# Mutating a nanobody against a Paenibacillus LytTR-type domain

The starting design is a 113-residue nanobody (VHH), modelled against an HTH LytTR-type domain-containing protein from Paenibacillus, possibly just one domain of it. Every structure and binding effect here is computed, and none is measured.

Target sequence: MKIPVVRMKTTGDVDKDFVEIDLVKDVNFVYKWQKTKNSIECLAFFTSNGTYLALTTLREASISFSKYGYKPLDSSTLVNLSRIMETEPAENGSKITFIDHTVTFVRRKLI

Starting nanobody: DVQLQASGGGSVQAGGSLRLSCVASQNLNDNWILGWYRQVPGSQRERVALILEDDASYAGSVEGRFTISRDNAKNSIYLQMNNLKPEDSAVYYCRAVLTSTYWGQGTQVTVSS

Folding the sequences together gives this model.
């Protein structure tokens, strides 16, 4: 389940900036990202150790990552269901807390 | 608080089948994230299968052999395990997530060659 990615906030060190991450073990959620509104769409991978980028689309990832337990929980976010610890209601959706205690918000009501 | 009771484990020869069940003490609906995990001694629990609504996913080692299902009317989660291999021997735990994470007590599966 490891994929090649580049660090969003690069250090200039190739060995730190270009790494592999494990889709199942390392990643909490994935979202659409562009450096500017005219840039090519990238996909951002949120991990406990930072955010990483790959040159792919949310649509392609929603298909290929579903077998690893990722589900789209709104139009901009794929969530790794195996890393969810709890959910709570929020005004416009749900608050998701992951096993590393980080948090994201999605528009899907899970409660 | 939710209690999960896992059952259906046992001993079987390689190539055999088992059906695991997990019954919840509260009503389950489609918003619950449901799953089965397994653990051999000395290792971490590993994901076997997950389901949200009707959308199921599987570990690569069990895909095509195992099927997760839910029956909300019976507050139950199932794992149909076909073509069992000795490598499938483990304690199997059901997992349910909504406002918190709940685990079943585990059920032992032993597959002999």
């Amino acid at each position: 389940m490891k994929i090649p990615v580049v660090r969003m906030k690069t250090t200039g060190d190739v060995d730190k900036d270009f790494v592999e991450i494990d889709l199942v073990k390392d990643v909490n959620f994935v979202y659409k990202w562009q450096k500017t509104k005219n840039s090519i769409e990238c996909l951002a991978f949120f991990t406990s150790n930072g955010t990483y980028l790959a040159l792919t689309t949310l649509r392609e990832a929603s298909i290929s990552f579903s077998k690893y337990g990722y589900k789209p929980l709104d139009s901009s976010t794929l969530v790794n269901l195996s890393r969810i610890m709890e959910t709570e209601p929020a005004e416009n959706g749900s608050k998701i807390t992951f096993i590393d205690h980080t948090v994201t918000f999605v528009r899907r009501k899970l409660i | 608080d939710v209690q999960l009771q896992a059952s259906g484990g046992g001993s079987v020869q390689a190539g055999g089948s088992l059906r695991l069940s997990c019954v919840a003490s509260q009503n389950l609906n489609d918003n619950w994230i449901l799953g089965w995990y397994r653990q051999v001694p000395g290792s971490q629990r590993e994901r076997v299968a997950l389901i949200l609504e009707d959308d199921a996913s599987y570990a690569g080692s069990v895909e095509g052999r195992f099927t997760i299902s839910r029956d909300n009317a019976k507050n139950s989660i199932y794992l149909q395990m076909n073509n069992l291999k000795p490598e499938d021997s483990a304690v199997y735990y059901c997992r349910a997530v909504l406002t918190s994470t709940y685990w079943g007590q585990g059920t032992q599966v032993t597959v002999s060659s």

Numbering is sequential along each chain, not by an antibody scheme. The binder's CDR3 runs beside a target strand, with L98 and T101 making backbone hydrogen bonds to target T87 and M85. Binder I33, L50 and L52 gather around target L81, while CDR2 residues E53 and D55 form salt bridges with target R108 and K71, respectively.

Each variant is compared with the parent sequence, the best design so far, which is initially this one.

## L52V and V97F

How would binding shift if the binder took on L52V and V97F?

Prediction: It would likely weaken. In the parent, L52 rests on target L81, and CDR3's V97 grazes target I84, M85 and E86. The variant has no reliable pose. Valine may fall short of L81, or phenylalanine may crowd the strand; the pair cannot be separated.

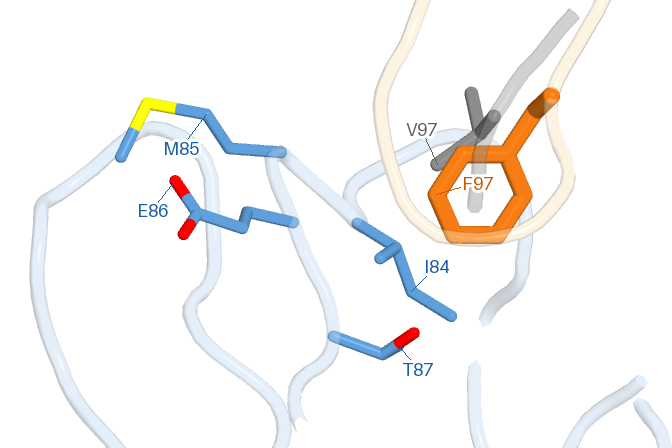
V97F near target I84, M85, E86 and T87, with the old side chain gray, the new one orange and target residues blue. The close-ups each come from a single predicted structure, whose polar contacts are dashed; the discussion ignores those that don't recur across predictions.

## S100V

Does S100V improve complementarity with the target?

Prediction: No, binding worsens. CDR3's S100 only brushes target M85 and E86, yet with valine the model cannot place the binder with confidence. Branching might disturb the loop's shape, but such light contacts explain little.

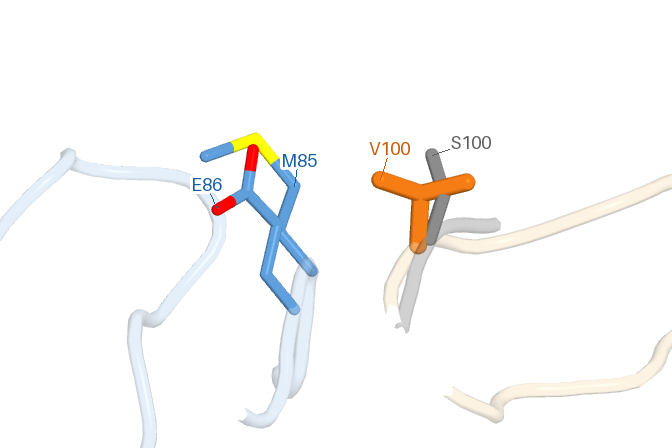
S100V beside target M85 and E86.

## S57H

Does S57H improve binding?

Prediction: No, it makes binding worse. CDR2's S57 lies against K67 on a target helix, and the histidine variant finds no dependable placement. The ring may be too bulky here.

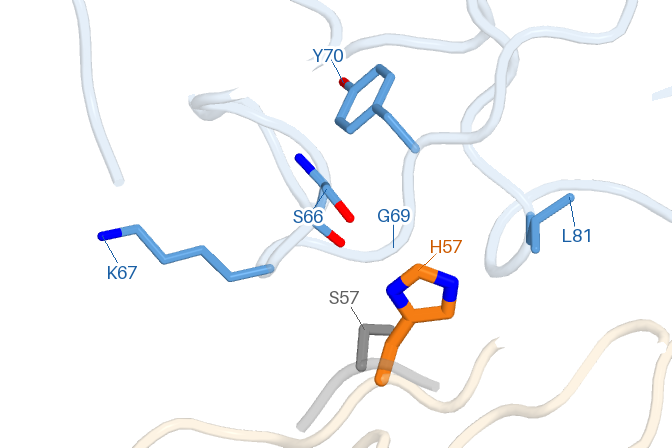
S57H with target S66, K67, G69, Y70 and L81.

## R95Y

What would R95Y do to binding?

Prediction: It would probably weaken it. CDR3's R95 hydrogen-bonds to the backbone of target I84. A rigid tyrosine presumably cannot mimic that long, flexible donor, and the pose becomes uncertain.

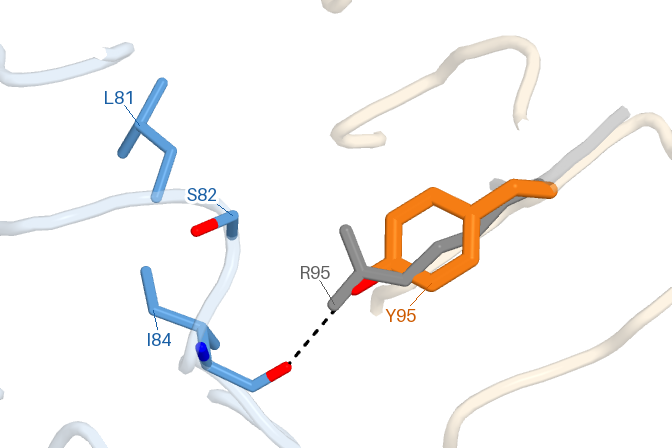
R95Y facing target L81, S82 and I84.

## L98Y

Does L98Y make for a better fit?

Prediction: Yes, binding improves greatly. Tyrosine keeps leucine's contact with target I111, though position 98 gives up its backbone bonds to target T87. Elsewhere, binder Y37 gains a hydrogen bond to target S82, binder S57 gains one to the target's S66 backbone, and binder L50 moves from target S82 to G69. The larger ring may help by reseating the whole binder. This variant becomes the parent sequence.

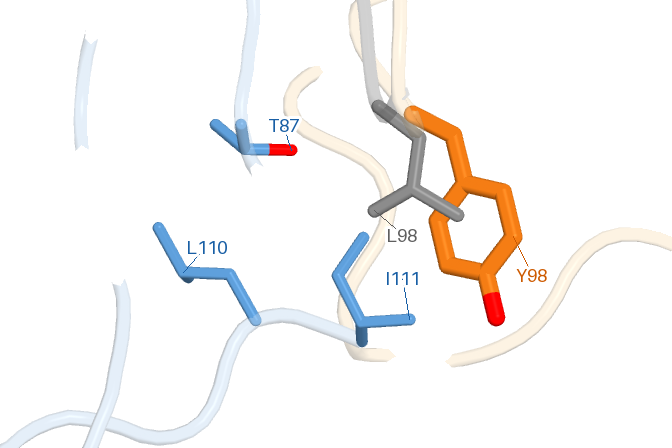
L98Y among target T87, L110 and I111.

## S57A

Is binding better with S57A?

Prediction: No, it is worse. Alanine touches target K67 but cannot keep serine's hydrogen bond to the S66 backbone. Binder Y37 and R95 also lose bonds to target S82 and L81, respectively. New contacts, including one from binder N31 to target R108, apparently fail to compensate.

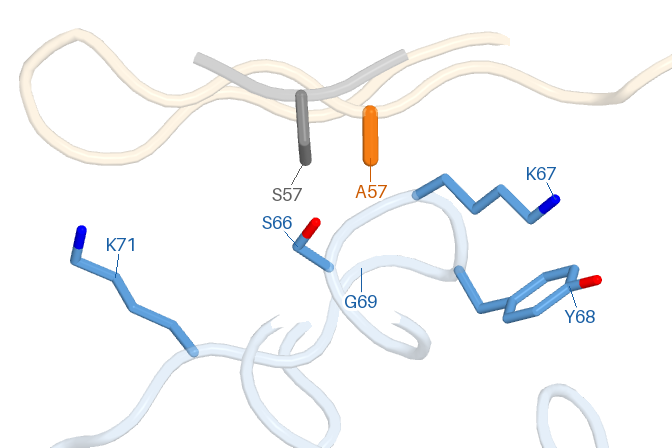
S57A alongside target S66, K67, Y68, G69 and K71.

## R95K

How would binding respond to R95K?

Prediction: It would likely weaken. In this parent, R95 bonds to the backbone of target L81, S82 and I84, whereas lysine reaches only S82. The hydrogen bonds from binder Y37 and S57 also go. Since the charge is retained, arginine's broad, forked tip seems to be what matters.

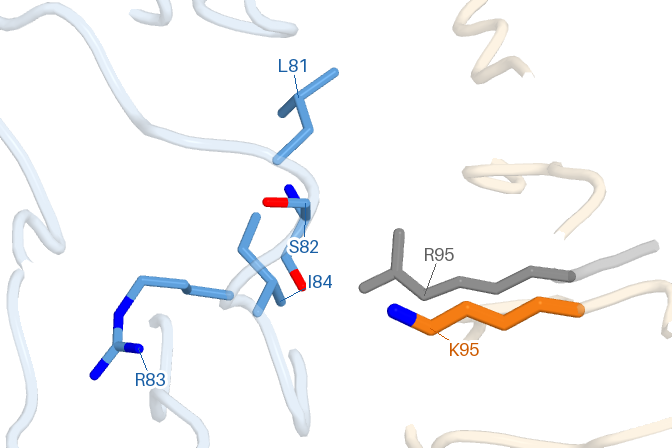
R95K with target L81, S82, R83 and I84.

## L52W and D55V

Do L52W and D55V improve complementarity?

Prediction: No, binding worsens sharply. L52 now leans on target R108 and L110, and D55 pairs with target K71. The variant yields no trustworthy pose. Valine cannot form the salt bridge and tryptophan may be oversized, so either could be responsible.

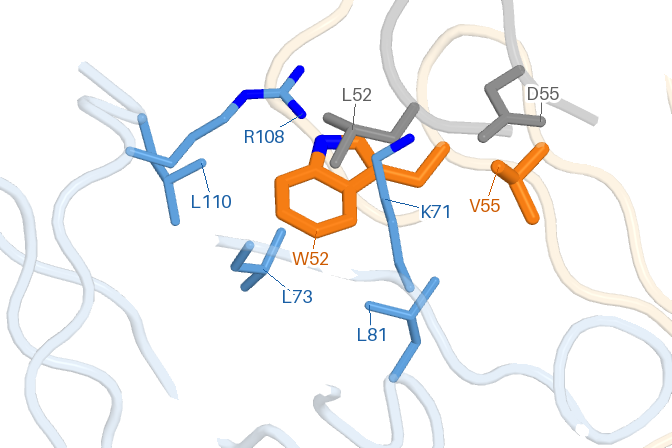
L52W and D55V near target K71, L73, L81, R108 and L110.

## S57T

Does S57T help the nanobody bind?

Prediction: No, it makes binding much worse. Threonine presses against target S66 without making serine's hydrogen bond to its backbone. The added methyl group may misalign the hydroxyl in a tight space, though this local change hardly explains so large a drop.

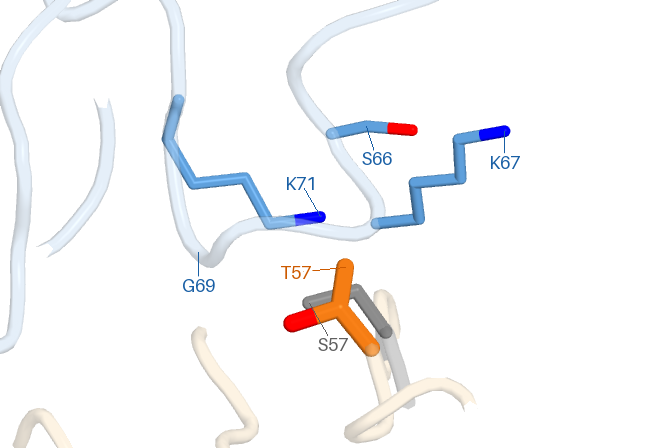
S57T next to target S66, K67, G69 and K71.

## L52F and S57A

How would binding change with L52F and S57A together?

Prediction: It would probably strengthen. Where leucine meets target R108 and L110, phenylalanine spans K71, L81 and R108. A flat ring suits a leucine flanked by long basic side chains. A57 trades the bond to target S66 for contact with K67 and Y68, and binder Y37 loses its bond to target S82.

S57A alone is unfavorable in the same parent, so L52F likely drives the gain, by itself or in concert with alanine. Both mutations enter the parent sequence.

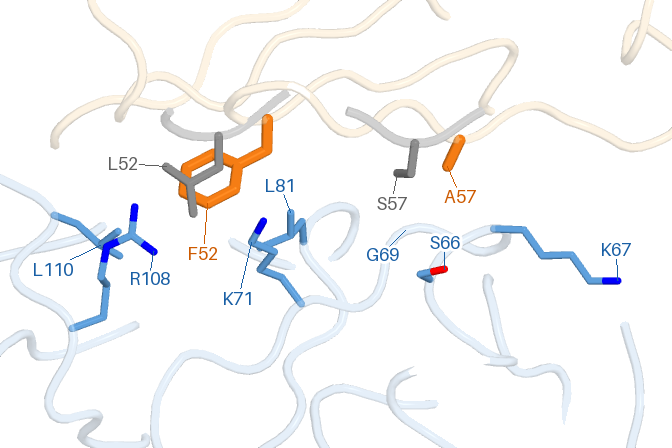
L52F and S57A with target S66, K67, K71, L81, R108 and L110.

## F52Y and Y98F

Do F52Y and Y98F improve the fit?

Prediction: No, binding worsens. Y52 retains target K71 and L81 but loses R108. F98 stays on target I111 and adds a backbone bond to T87, while binder N31 leaves target L110. Weaker packing around R108 and L110 may be the cost, but neither hydroxyl change is tested alone.

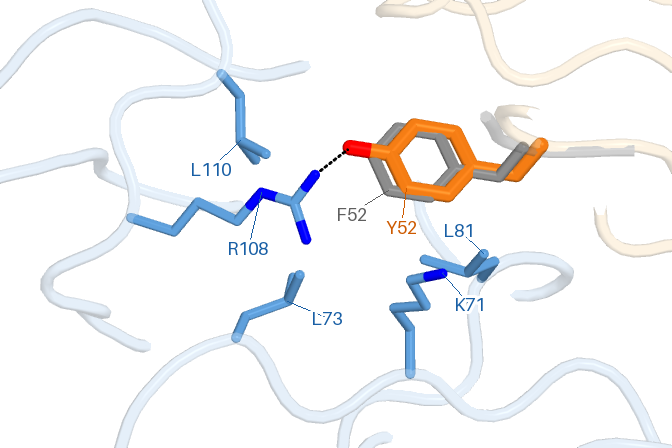
F52Y among target K71, L73, L81, R108 and L110.

## E53L and T99I

Do E53L and T99I improve binding?

Prediction: No, they make it far worse. In the parent, E53 bridges target K71 and R108, and CDR3's T99 now supplies the backbone bonds to target T87. The variant's placement is unresolved. Removing the acid is a plausible cause, although isoleucine may contribute.

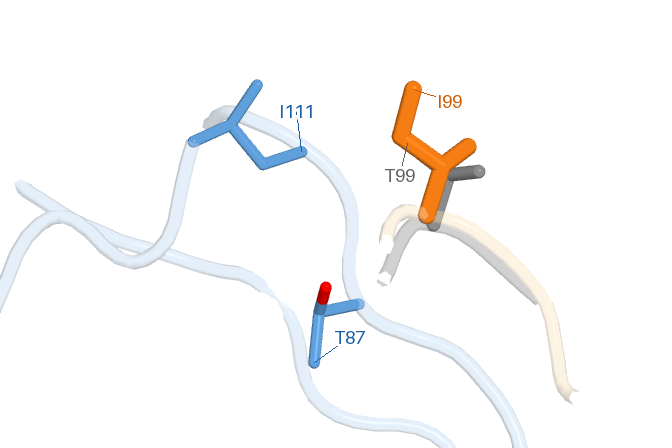
T99I beside target T87 and I111.

## N31Y

What would happen to binding with N31Y?

Prediction: It would likely weaken considerably. This CDR1 residue extends its contact from target L110 to I111 as well, and the backbone pairing with target T87 passes from binder T99 to Y98. The ring may be displacing CDR3, so extra contact need not mean a better fit.

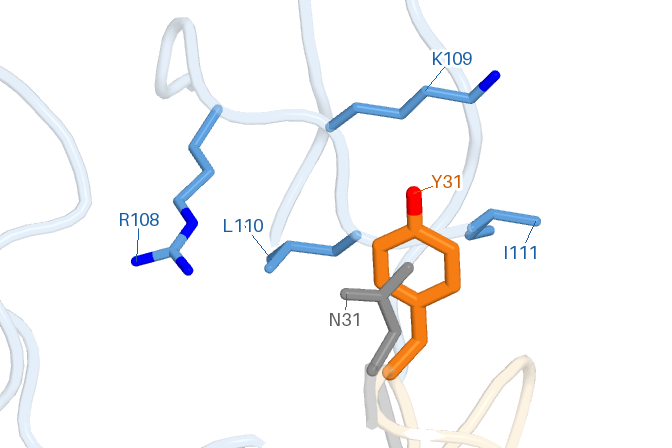
N31Y with target R108, K109, L110 and I111.

## E53W

Does E53W complement the target better?

Prediction: No, binding worsens greatly. Tryptophan could in principle stack against target K71 or R108, but it lacks the charge for glutamate's salt bridges, and no convincing pose emerges. Either lost charge or added bulk could explain this.

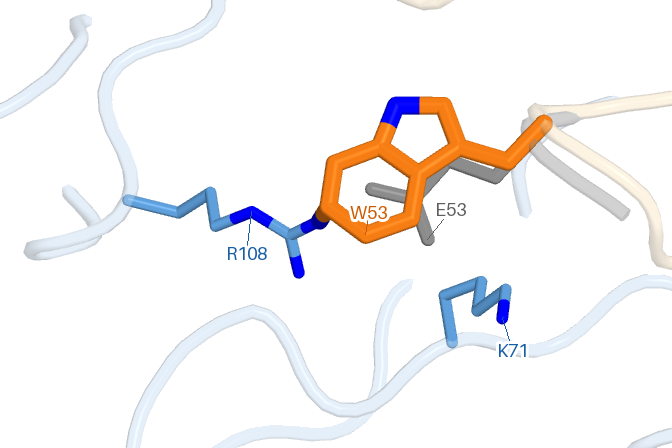
E53W facing target K71 and R108.

## F52D and V97K

Is binding stronger with F52D and V97K?

Prediction: No, it is much weaker. F52 covers target K71, L81 and R108, while V97 skims target I84 and M85. The model cannot settle on a pose for the variant. Aspartate might suit the basic residues, but both mutations put charge near hydrophobic side chains, and either may be at fault.

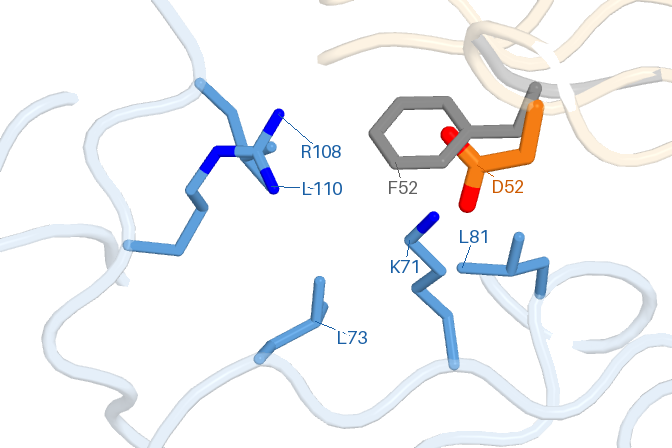
F52D near target K71, L73, L81, R108 and L110, with the variant laid onto the parent's pose.

## E53S

How would binding shift with E53S?

Prediction: It would likely weaken a great deal. Serine cannot form salt bridges with target K71 and R108, and the binder's position is again in doubt. Small polar and large aromatic replacements fare alike, which points to glutamate's charge and reach.

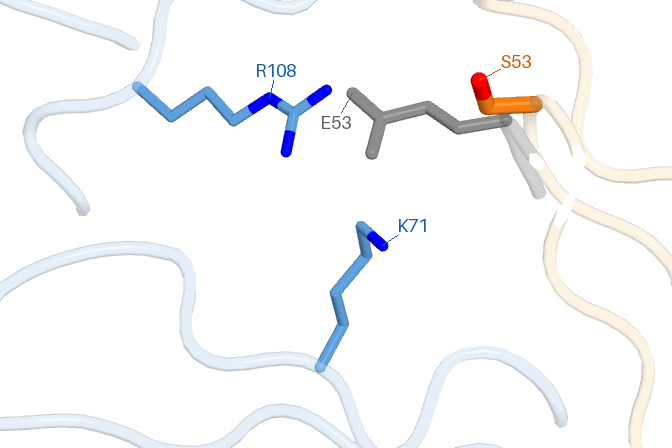
E53S with target K71 and R108.

## T99R

Does T99R improve complementarity at the interface?

Prediction: Yes, binding improves. Arginine preserves the backbone bonds to target T87 and adds contact with target I111, although framework residue R47 loses touch with target V24. Its long aliphatic stem probably supplies packing that threonine cannot. T99R joins the parent sequence.

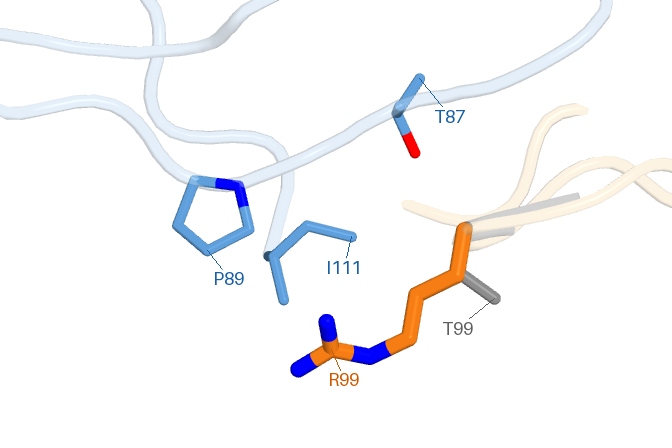
T99R near target T87, P89 and I111.

## N31V

Does N31V improve binding to the target?

Prediction: No, it makes binding far worse. In this parent, N31 hydrogen-bonds to target R108 and rests on L110. Valine holds no lasting contact, and binder R95 loses its bond to the target's S82 backbone. Together with N31Y, this suggests the site prefers a compact polar amide.

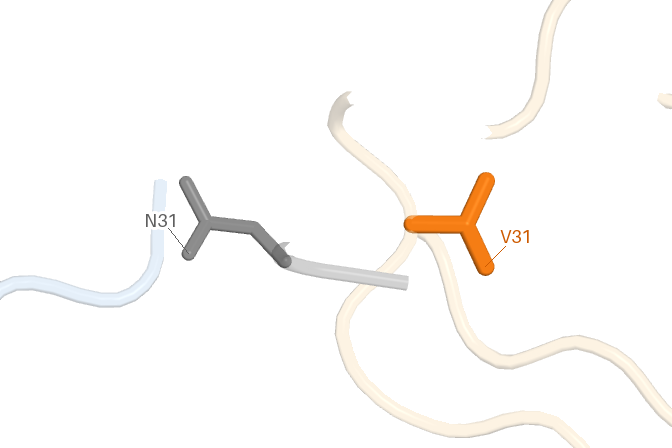
N31V, with the parent binder laid onto the variant's pose.

## The resulting design

The best design carries L52F, S57A, Y98 in place of leucine, and T99R. It is predicted to bind far better than the start, and its interface is modelled with confidence.

Final nanobody: DVQLQASGGGSVQAGGSLRLSCVASQNLNDNWILGWYRQVPGSQRERVALIFEDDAAYAGSVEGRFTISRDNAKNSIYLQMNNLKPEDSAVYYCRAVYRSTYWGQGTQVTVSS

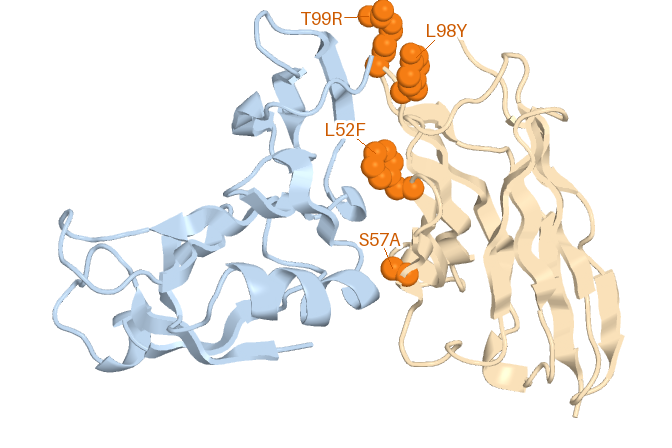
The whole final complex, with the target pale blue, the binder pale orange and side chains that differ from the start as orange spheres.

## What this target wants

The predictions favor hydrophobic cover for target L81, supplied by binder I33, L50 and F52, with acids beside it to meet target K71 and R108. Glutamate at binder position 53 is strongly preferred. D55 also pairs with K71, though it is never mutated alone.

Along the target strand, they favor backbone pairing from binder 99 and 101 to T87 and M85, with binder Y98 and R99 lying against target I111. Arginine at binder 95 suits the backbone around target S82 and I84, and asparagine at 31 suits target R108 and L110. Binder 57 should stay small, with alanine supported only alongside F52.

They disfavor removing the charge at binder 53, replacing R95 even with lysine, histidine or threonine at 57, tyrosine or valine at 31, and valine at 100. Variants with valine, tryptophan, tyrosine or aspartate at 52, or phenylalanine or lysine at 97, are also predicted to bind worse, but each carries a second mutation, so those warnings are less certain.